Biochemist: The target is a TLDc domain-containing protein from Pocillopora: MKINGTEPTFHFNSHYWKDYEVYNLPGGETGFDELETKLPTYWDTSFSKICLGMKIGNQLNFIVINKKADSLYTLIADGQYRSTSLGRDTWKELIGSQASLQLHCNREGFNVVCNRNQYSKARIGIIGDLFYRARRCLFCTSRIGFGTGGLPDYDSSCGNEARQQSDNEEKRIRAMGYILVE

The starting minibinder is: MRFNGQAYVVRNIRVDVDDDDGGAVVVTATLVNERTGEETEVRMRYPSPRDLPRDFSRFLFSLRPPR

A model of the two together, with the target as the first chain:
């Protein structure tokens, strides 16, 4: 799956996360470019590892998740939160040295949502909050992930968004995302 | 090397191992698109040395598209 963070196609609220529809099949054959795509492998392929990548300029960063599942569809389509334990520094590796997140909350995984509906969310990723009582994740205004939405930028669908009191200042980094399985 | 309808050359493969950071491994390389000459710097973080592929070039090109 290839996601352009400047495009709405695979935004958090996109139907593509929840159905069997393909998008731009030829884009699955063009390598690490800016063409968006969703292939049948989203719902029909089992795996033991997920490779998450982000390309910003000429830099392509991957992280590897040891996760066994019947498909990405089974992890995401029902909208249920499924946690990971990678830690904020691993998610920041997707962006590189410019990565920025608020220090608190740190909810991560699949279908990650802030407790308040208008705030940051990601189909795959991590959200941050500025408040020290951050286990509540009430006012999340930073994130790194794929299929993003909510504040601070409703239109960004992939990359890093971070507001004030984030650990590397405010950032608005829209990335090209690659979701691959092995 | 030629994979997936796009011909890439993989150059400058480097492996950095950090046993103190839970055994995380970072592989870096340069991808050169043979059609366009475009260079992409790839960095891949593995959670442990056990996750490191035997042949990084072959592994990288096997990631797309997954079957």
């Amino acid at each position: 799956m290839k996601i352009n963070g400047t495009e709405p196609t695979f935004h958090f609220n996109s139907h593509y996360w929840k159905d069997y529809e393909v998008y731009n099949l030829p884009g699955g054959e063009t390598g690490f470019d800016e063409l968006e795509t969703k292939l049948p492998t989203y719902w029909d392929t089992s795996f033991s590892k997920i490779c998450l990548g982000m390309k910003i300029g000429n830099q392509l960063n991957f992280i590897v998740i040891n996760k066994k599942a019947d498909s990405l569809y089974t992890l995401i389509a029902d909208g249920q939160y499924r946690s990971t334990s990678l830690g904020r520094d691993t998610w920041k590796e997707l962006i590189g040295s410019q990565a920025s997140l608020q220090l608190h909350c740190n909810r991560e995984g699949f279908n990650v949502v802030c407790n308040r509906n208008q705030y940051s969310k990601a189909r795959i990723g991590i959200i941050g909050d500025l408040f020290y009582r951050a286990r509540r994740c009430l006012f999340c205004t930073s994130r790194i992930g794929f299929g993003t939405g909510g504040l601070p930028d409703y239109d960004s669908s992939c990359g890093n968004e971070a507001r004030q009191q984030s650990d590397n200042e405010e950032k608005r980094i829209r990335a090209m995302g690659y979701i691959l399985v092995e | 090397m030629r994979f997936n309808g796009q011909a890439y050359v993989v150059r400058n493969i480097r492996v950095d191992v950090d046993d103190d950071d839970g055994g995380a491994v970072v592989v870096t390389a340069t991808l050169v698109n043979e059609r366009t000459g475009e260079e992409t710097e790839v960095r891949m973080r593995y959670p442990s040395p056990r996750d490191l592929p035997r042949d990084f070039s072959r592994f990288l090109f096997s990631l797309r598209p997954p079957r």

Structural biologist: Every structure and outcome here is computed, and none is measured.

Biochemist: The first mutation is P66F, at a binder loop proline resting on the target's L180. I only have budget for variants that improve binding. Does it qualify?

Structural biologist: It qualifies; predicted binding goes up, making this the current lead. F66 only grazes the target's G28 and L39, so its contacts don't explain the gain.

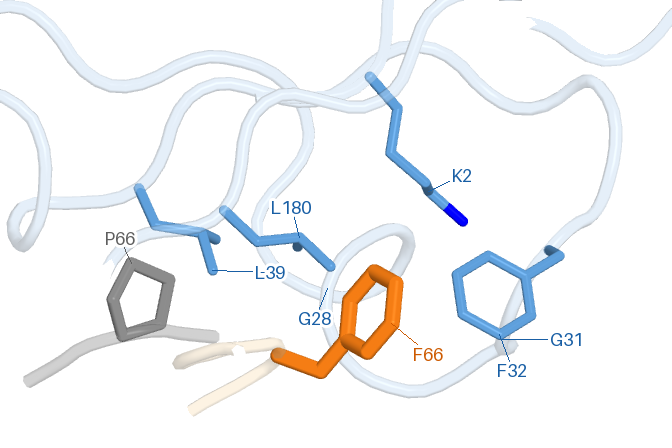
P66F near target G28, L39 and L180, with the old side chain gray, the new one orange and target residues blue. The close-ups each come from a single predicted structure, whose polar contacts are dashed; the text goes by what most predictions agree on, which may be fewer bonds.

Biochemist: E41, in binder strand 5, hydrogen-bonds through its backbone to target N58, Q59 and L60. Before I order E41R, does it hurt binding?

Structural biologist: No, it's predicted to be essentially neutral, so the lead stands. Arginine adds a hydrogen bond to Q59, but the unchanged backbone bonds probably matter more.

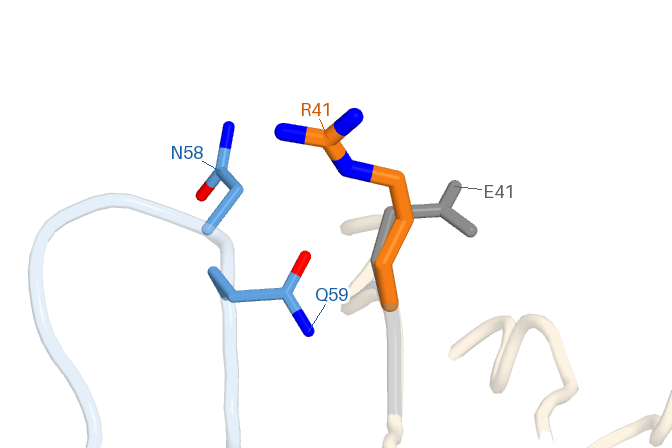
E41R beside target N58 and Q59.

Biochemist: Y46 lies against target V64, and D51 forms a salt bridge with target K49. How would you describe the impact of Y46E with D51S?

Structural biologist: Strongly negative, most likely; no reliable complex is predicted. Losing either the aromatic packing or the charge pair could be responsible.

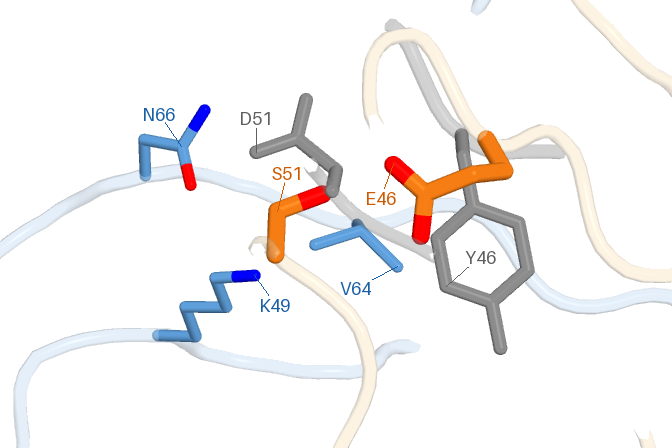
Y46E and D51S with target K49, V64 and N66.

Biochemist: M44, in strand 5, contacts target C51 and F62. Does M44T earn a place in my budget?

Structural biologist: It doesn't; predicted binding drops sharply, leaving no dependable pose. Threonine is probably too short and polar to cover that hydrophobic patch.

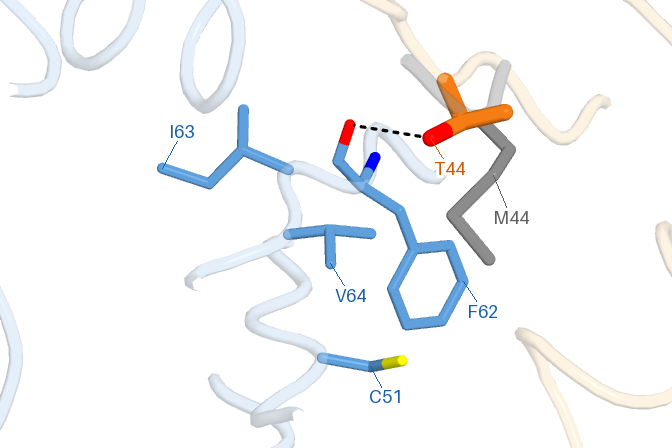
M44T near target C51, F62 and V64.

Biochemist: Q6, in strand 2, touches target T30 and G31. Would Q6V hurt?

Structural biologist: No, predicted binding barely moves, and the lead stays. Valine keeps the T30 contact, which may be enough, although binder E38 loses its salt bridge to target K55.

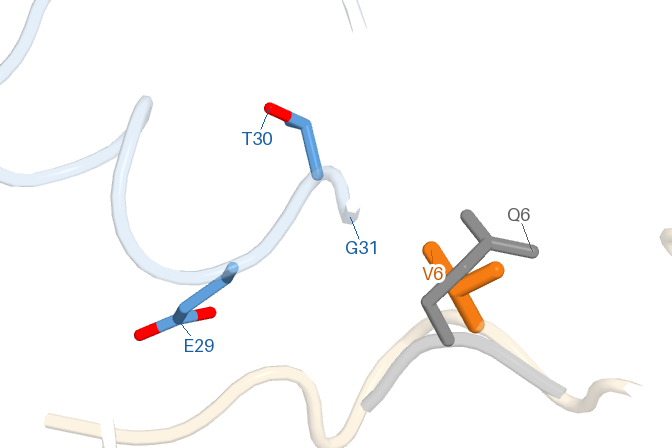
Q6V beside target T30 and G31.

Biochemist: Back to E41 and its backbone bonds to target N58, Q59 and L60. What impact does E41S have?

Structural biologist: Negligible, most likely, so we keep the lead. The same bonds persist with glutamate, arginine or serine, suggesting that the main chain does the work here.

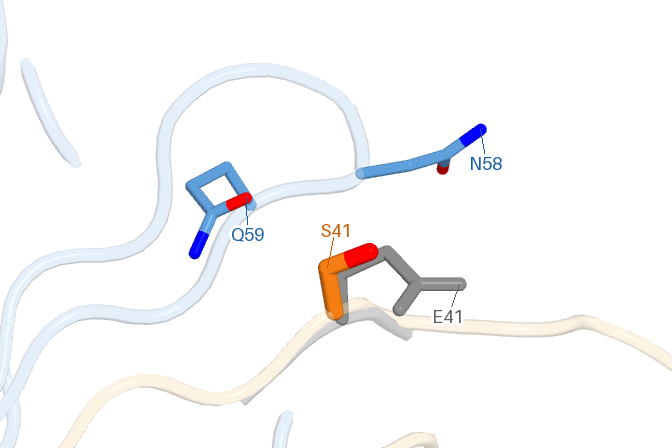
E41S beside target N58 and Q59.

Biochemist: L31, in strand 4, sits against target F32. Is L31S worth paying for?

Structural biologist: No; predicted binding falls steeply, with no trustworthy pose. Serine presumably leaves the aromatic ring uncovered, and may also weaken the binder's own core.

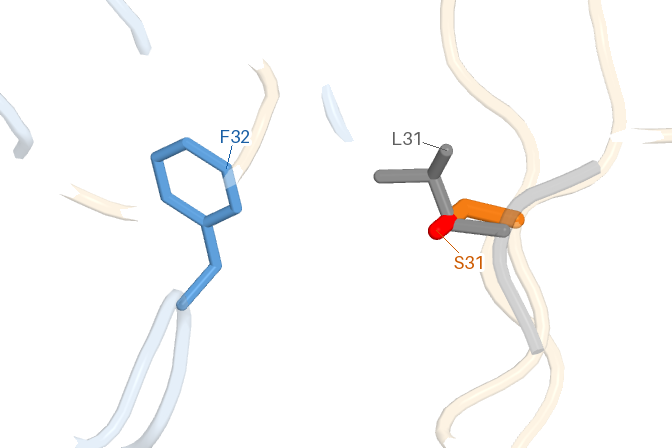
L31S with target F32.

Biochemist: The next step is D51G, at the loop aspartate that holds target K49 by a salt bridge and a backbone hydrogen bond. Does it hurt?

Structural biologist: Yes, predicted binding suffers. Glycine makes no lasting contact with the target. It lacks a charge to offer lysine and may loosen the loop.

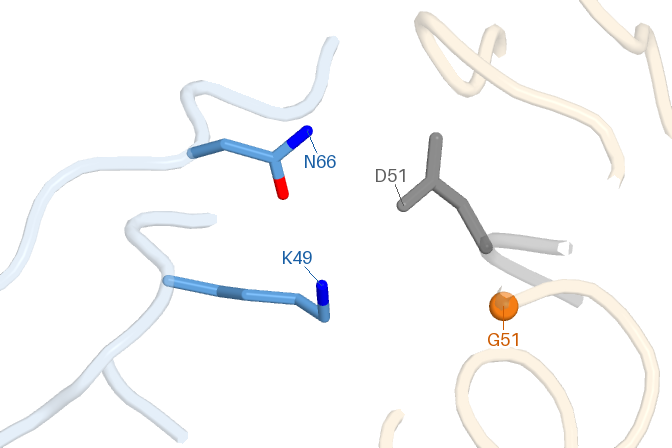
D51G near target K49 and N66.

Biochemist: D51 pairs with target K49, while F66 brushes target G28 and L39. How would you rate D51E with F66M?

Structural biologist: Negative, most likely. E51 hydrogen-bonds to target N66 but loses K49. M66 bonds to the target's M1 backbone and nestles against T41, L72, I179 and V181, yet the variant still trails. The lost salt bridge may contribute, but neither mutation is isolated.

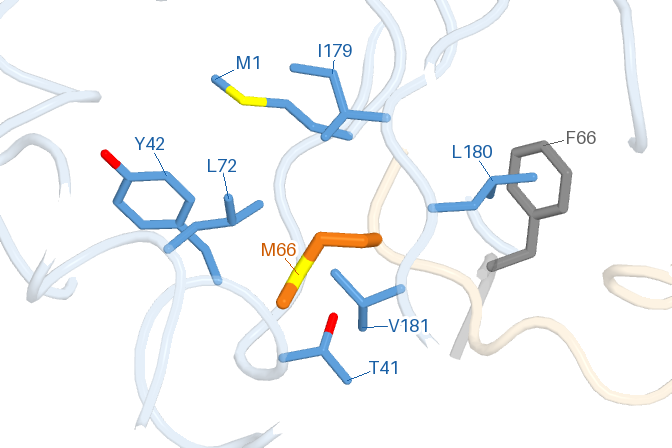
F66M with target M1, T41, L72, I179 and V181.

Biochemist: L63, in a binder loop, touches target C51 and L180. Does L63F qualify for my budget?

Structural biologist: It does; predicted binding rises, and this becomes the current lead. F63 keeps both contacts and also reaches the target's K49, V64, V181 and E182. The broad ring probably fills this site between strands more completely.

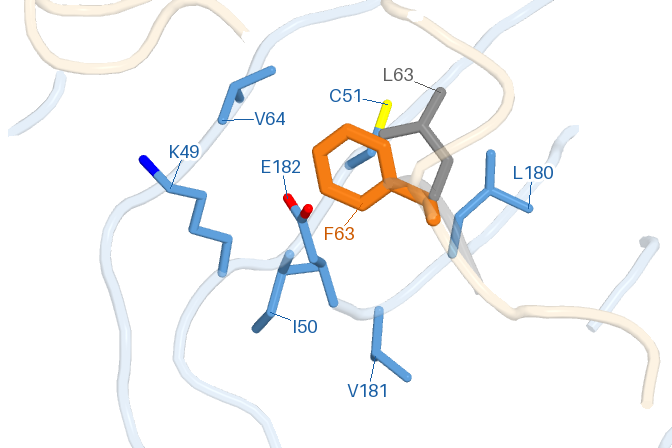
L63F among target K49, C51, V64, L180, V181 and E182.

Biochemist: L60, in the binder's helix, meets target F32 and F62. Before L60M goes on the order sheet, does it do harm?

Structural biologist: No, the predicted effect is about neutral, so leucine stays. Methionine meets the same two rings, and either hydrophobic side chain seems adequate.

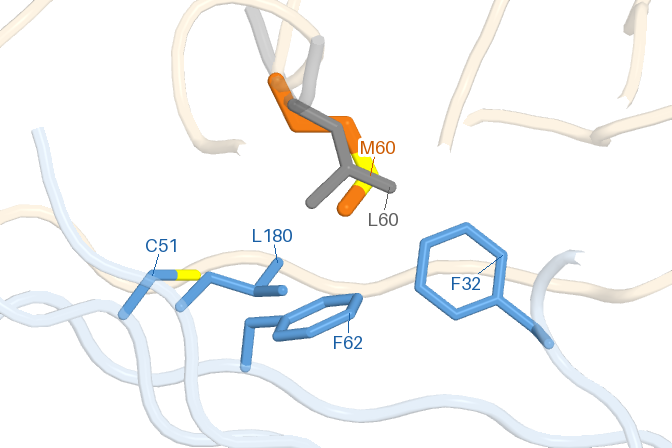
L60M near target F32 and F62.

Biochemist: E41 still has its backbone bonds to target N58, Q59 and L60, and the terminal R67 leans on target T41. What about E41R with R67S?

Structural biologist: Positive, most likely, and both enter the current lead. R41 keeps those bonds. S67 still touches T41 and now pairs its backbone with target M1 and I179, while binder F66 gains a hydrogen bond to T41. Since E41R alone looked neutral, I suspect the serine.

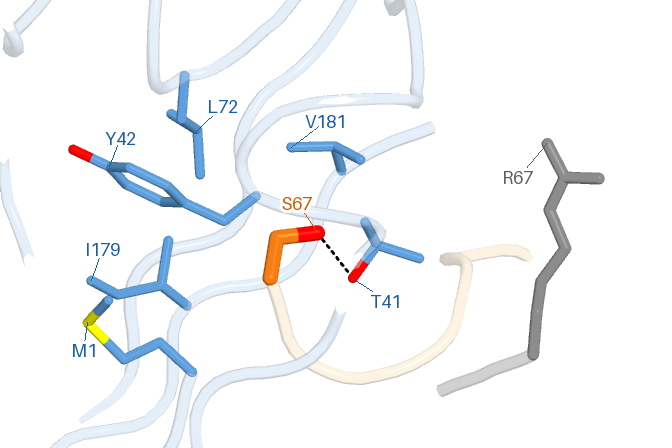
R67S with target M1, T41, I179 and V181.

Biochemist: Then take S67R, replacing that serine bonded to target M1 and I179 while keeping R41. Does it make the budget?

Structural biologist: It doesn't; predicted binding goes down. Arginine still touches target T41, but both backbone pairings vanish, as does F66's bond to T41. That isolates the serine's benefit: its small size probably lets the tail lie close to the target.

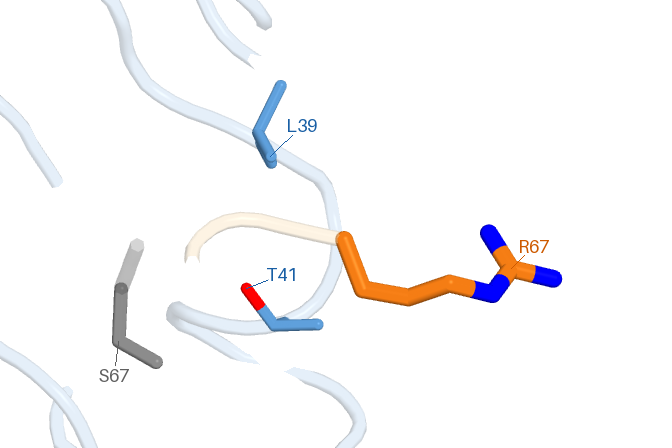
S67R near target L39 and T41.

Biochemist: N4, in a binder loop, only skims target G28 through G31. Does N4A hurt?

Structural biologist: No, it's actually predicted to help, and it joins the current lead. A4 forms backbone hydrogen bonds with the target's T30 and G31. Asparagine also makes them in the D51E/F66M variant, so the smaller residue may simply make that close approach easier.

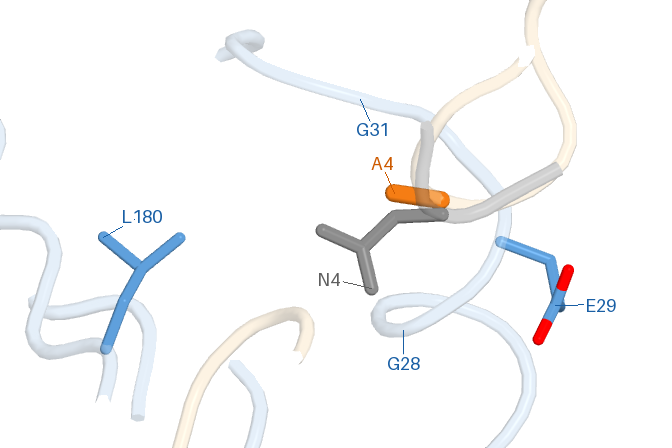
N4A beside target G28, E29 and G31.

Biochemist: F63 spans target K49, C51, V64 and L180 through E182. How would you describe F63I?

Structural biologist: Strongly negative, most likely. Isoleucine keeps the other contacts but loses K49 and V64. Binder A4 also loses its backbone bonds, and M44 slips off target V64. A shorter, beta-branched side chain may fit poorly enough to disturb distant contacts.

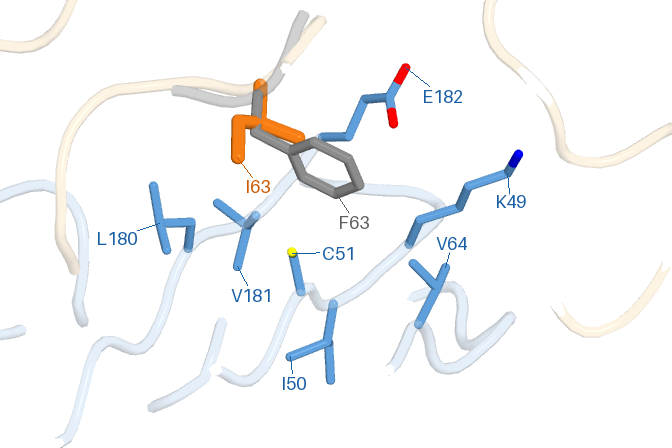
F63I among target K49, C51, V64, L180 and E182.

Biochemist: A4 has those backbone bonds to target T30 and G31. Should I spend anything on A4R?

Structural biologist: No; predicted binding drops heavily, and no convincing pose emerges. Arginine is probably too bulky where the two backbones meet.

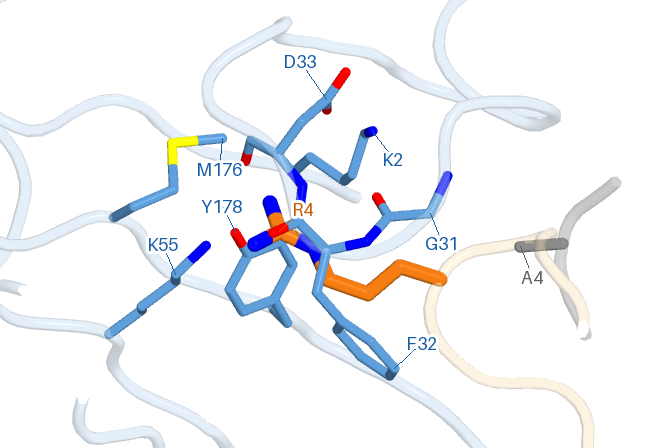
A4R near target K2, G31, F32 and Y178.

Biochemist: D51 now engages target K49 and N66, and F63 fills the site around target C51, V64 and L180. Does D51N with F63Q hurt?

Structural biologist: Yes, predicted binding suffers badly. N51 keeps the hydrogen bond to N66 but loses the salt bridge. Q63 touches C51 and L180 and hydrogen-bonds to target E182, but no longer reaches K49, V64 or V181. Both the missing charge and the missing ring could matter.

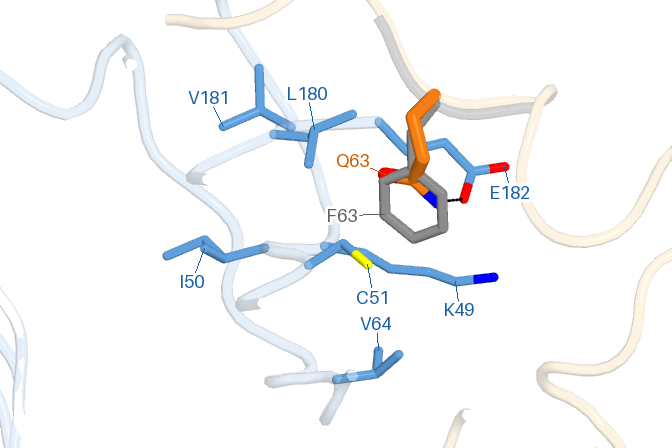
F63Q among target K49, C51, V64, L180 and E182.

Biochemist: Which design comes out best overall?

Structural biologist: The one carrying N4A, E41R, L63F, P66F and R67S, predicted to bind far better than the start, with a confidently modelled interface: MRFAGQAYVVRNIRVDVDDDDGGAVVVTATLVNERTGEETRVRMRYPSPRDLPRDFSRFLFSFRPFS

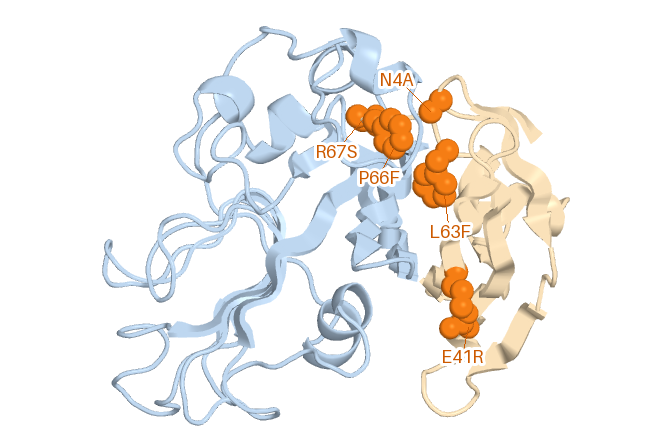
The final complex, with the target pale blue, the binder pale orange and side chains that differ from the start as orange spheres.

Biochemist: So what does this target want from a binder?

Structural biologist: The predictions favor a strand, binder positions 41 to 45, paired backbone to backbone with target N58, L60, F62 and V64. Beside it they favor hydrophobic cover: binder L31 on target F32, M44 on target F62 and V64, leucine or methionine at 60, and above all phenylalanine at 63, over target C51, V64 and L180.

Aspartate looks best at 51, facing target K49; every variant replacing it fares worse, though only glycine appears alone. Small residues, alanine at 4 and serine at 67, seem to let the backbone bond to target T30 and G31, and to M1 and I179. Phenylalanine beats proline at 66, and in the final model lies against target F32, Y178 and L180. Positions 6 and 41 appear tolerant.

The predictions argue against arginine at 4 or 67, small polar residues at 31 or 44, and isoleucine at 63.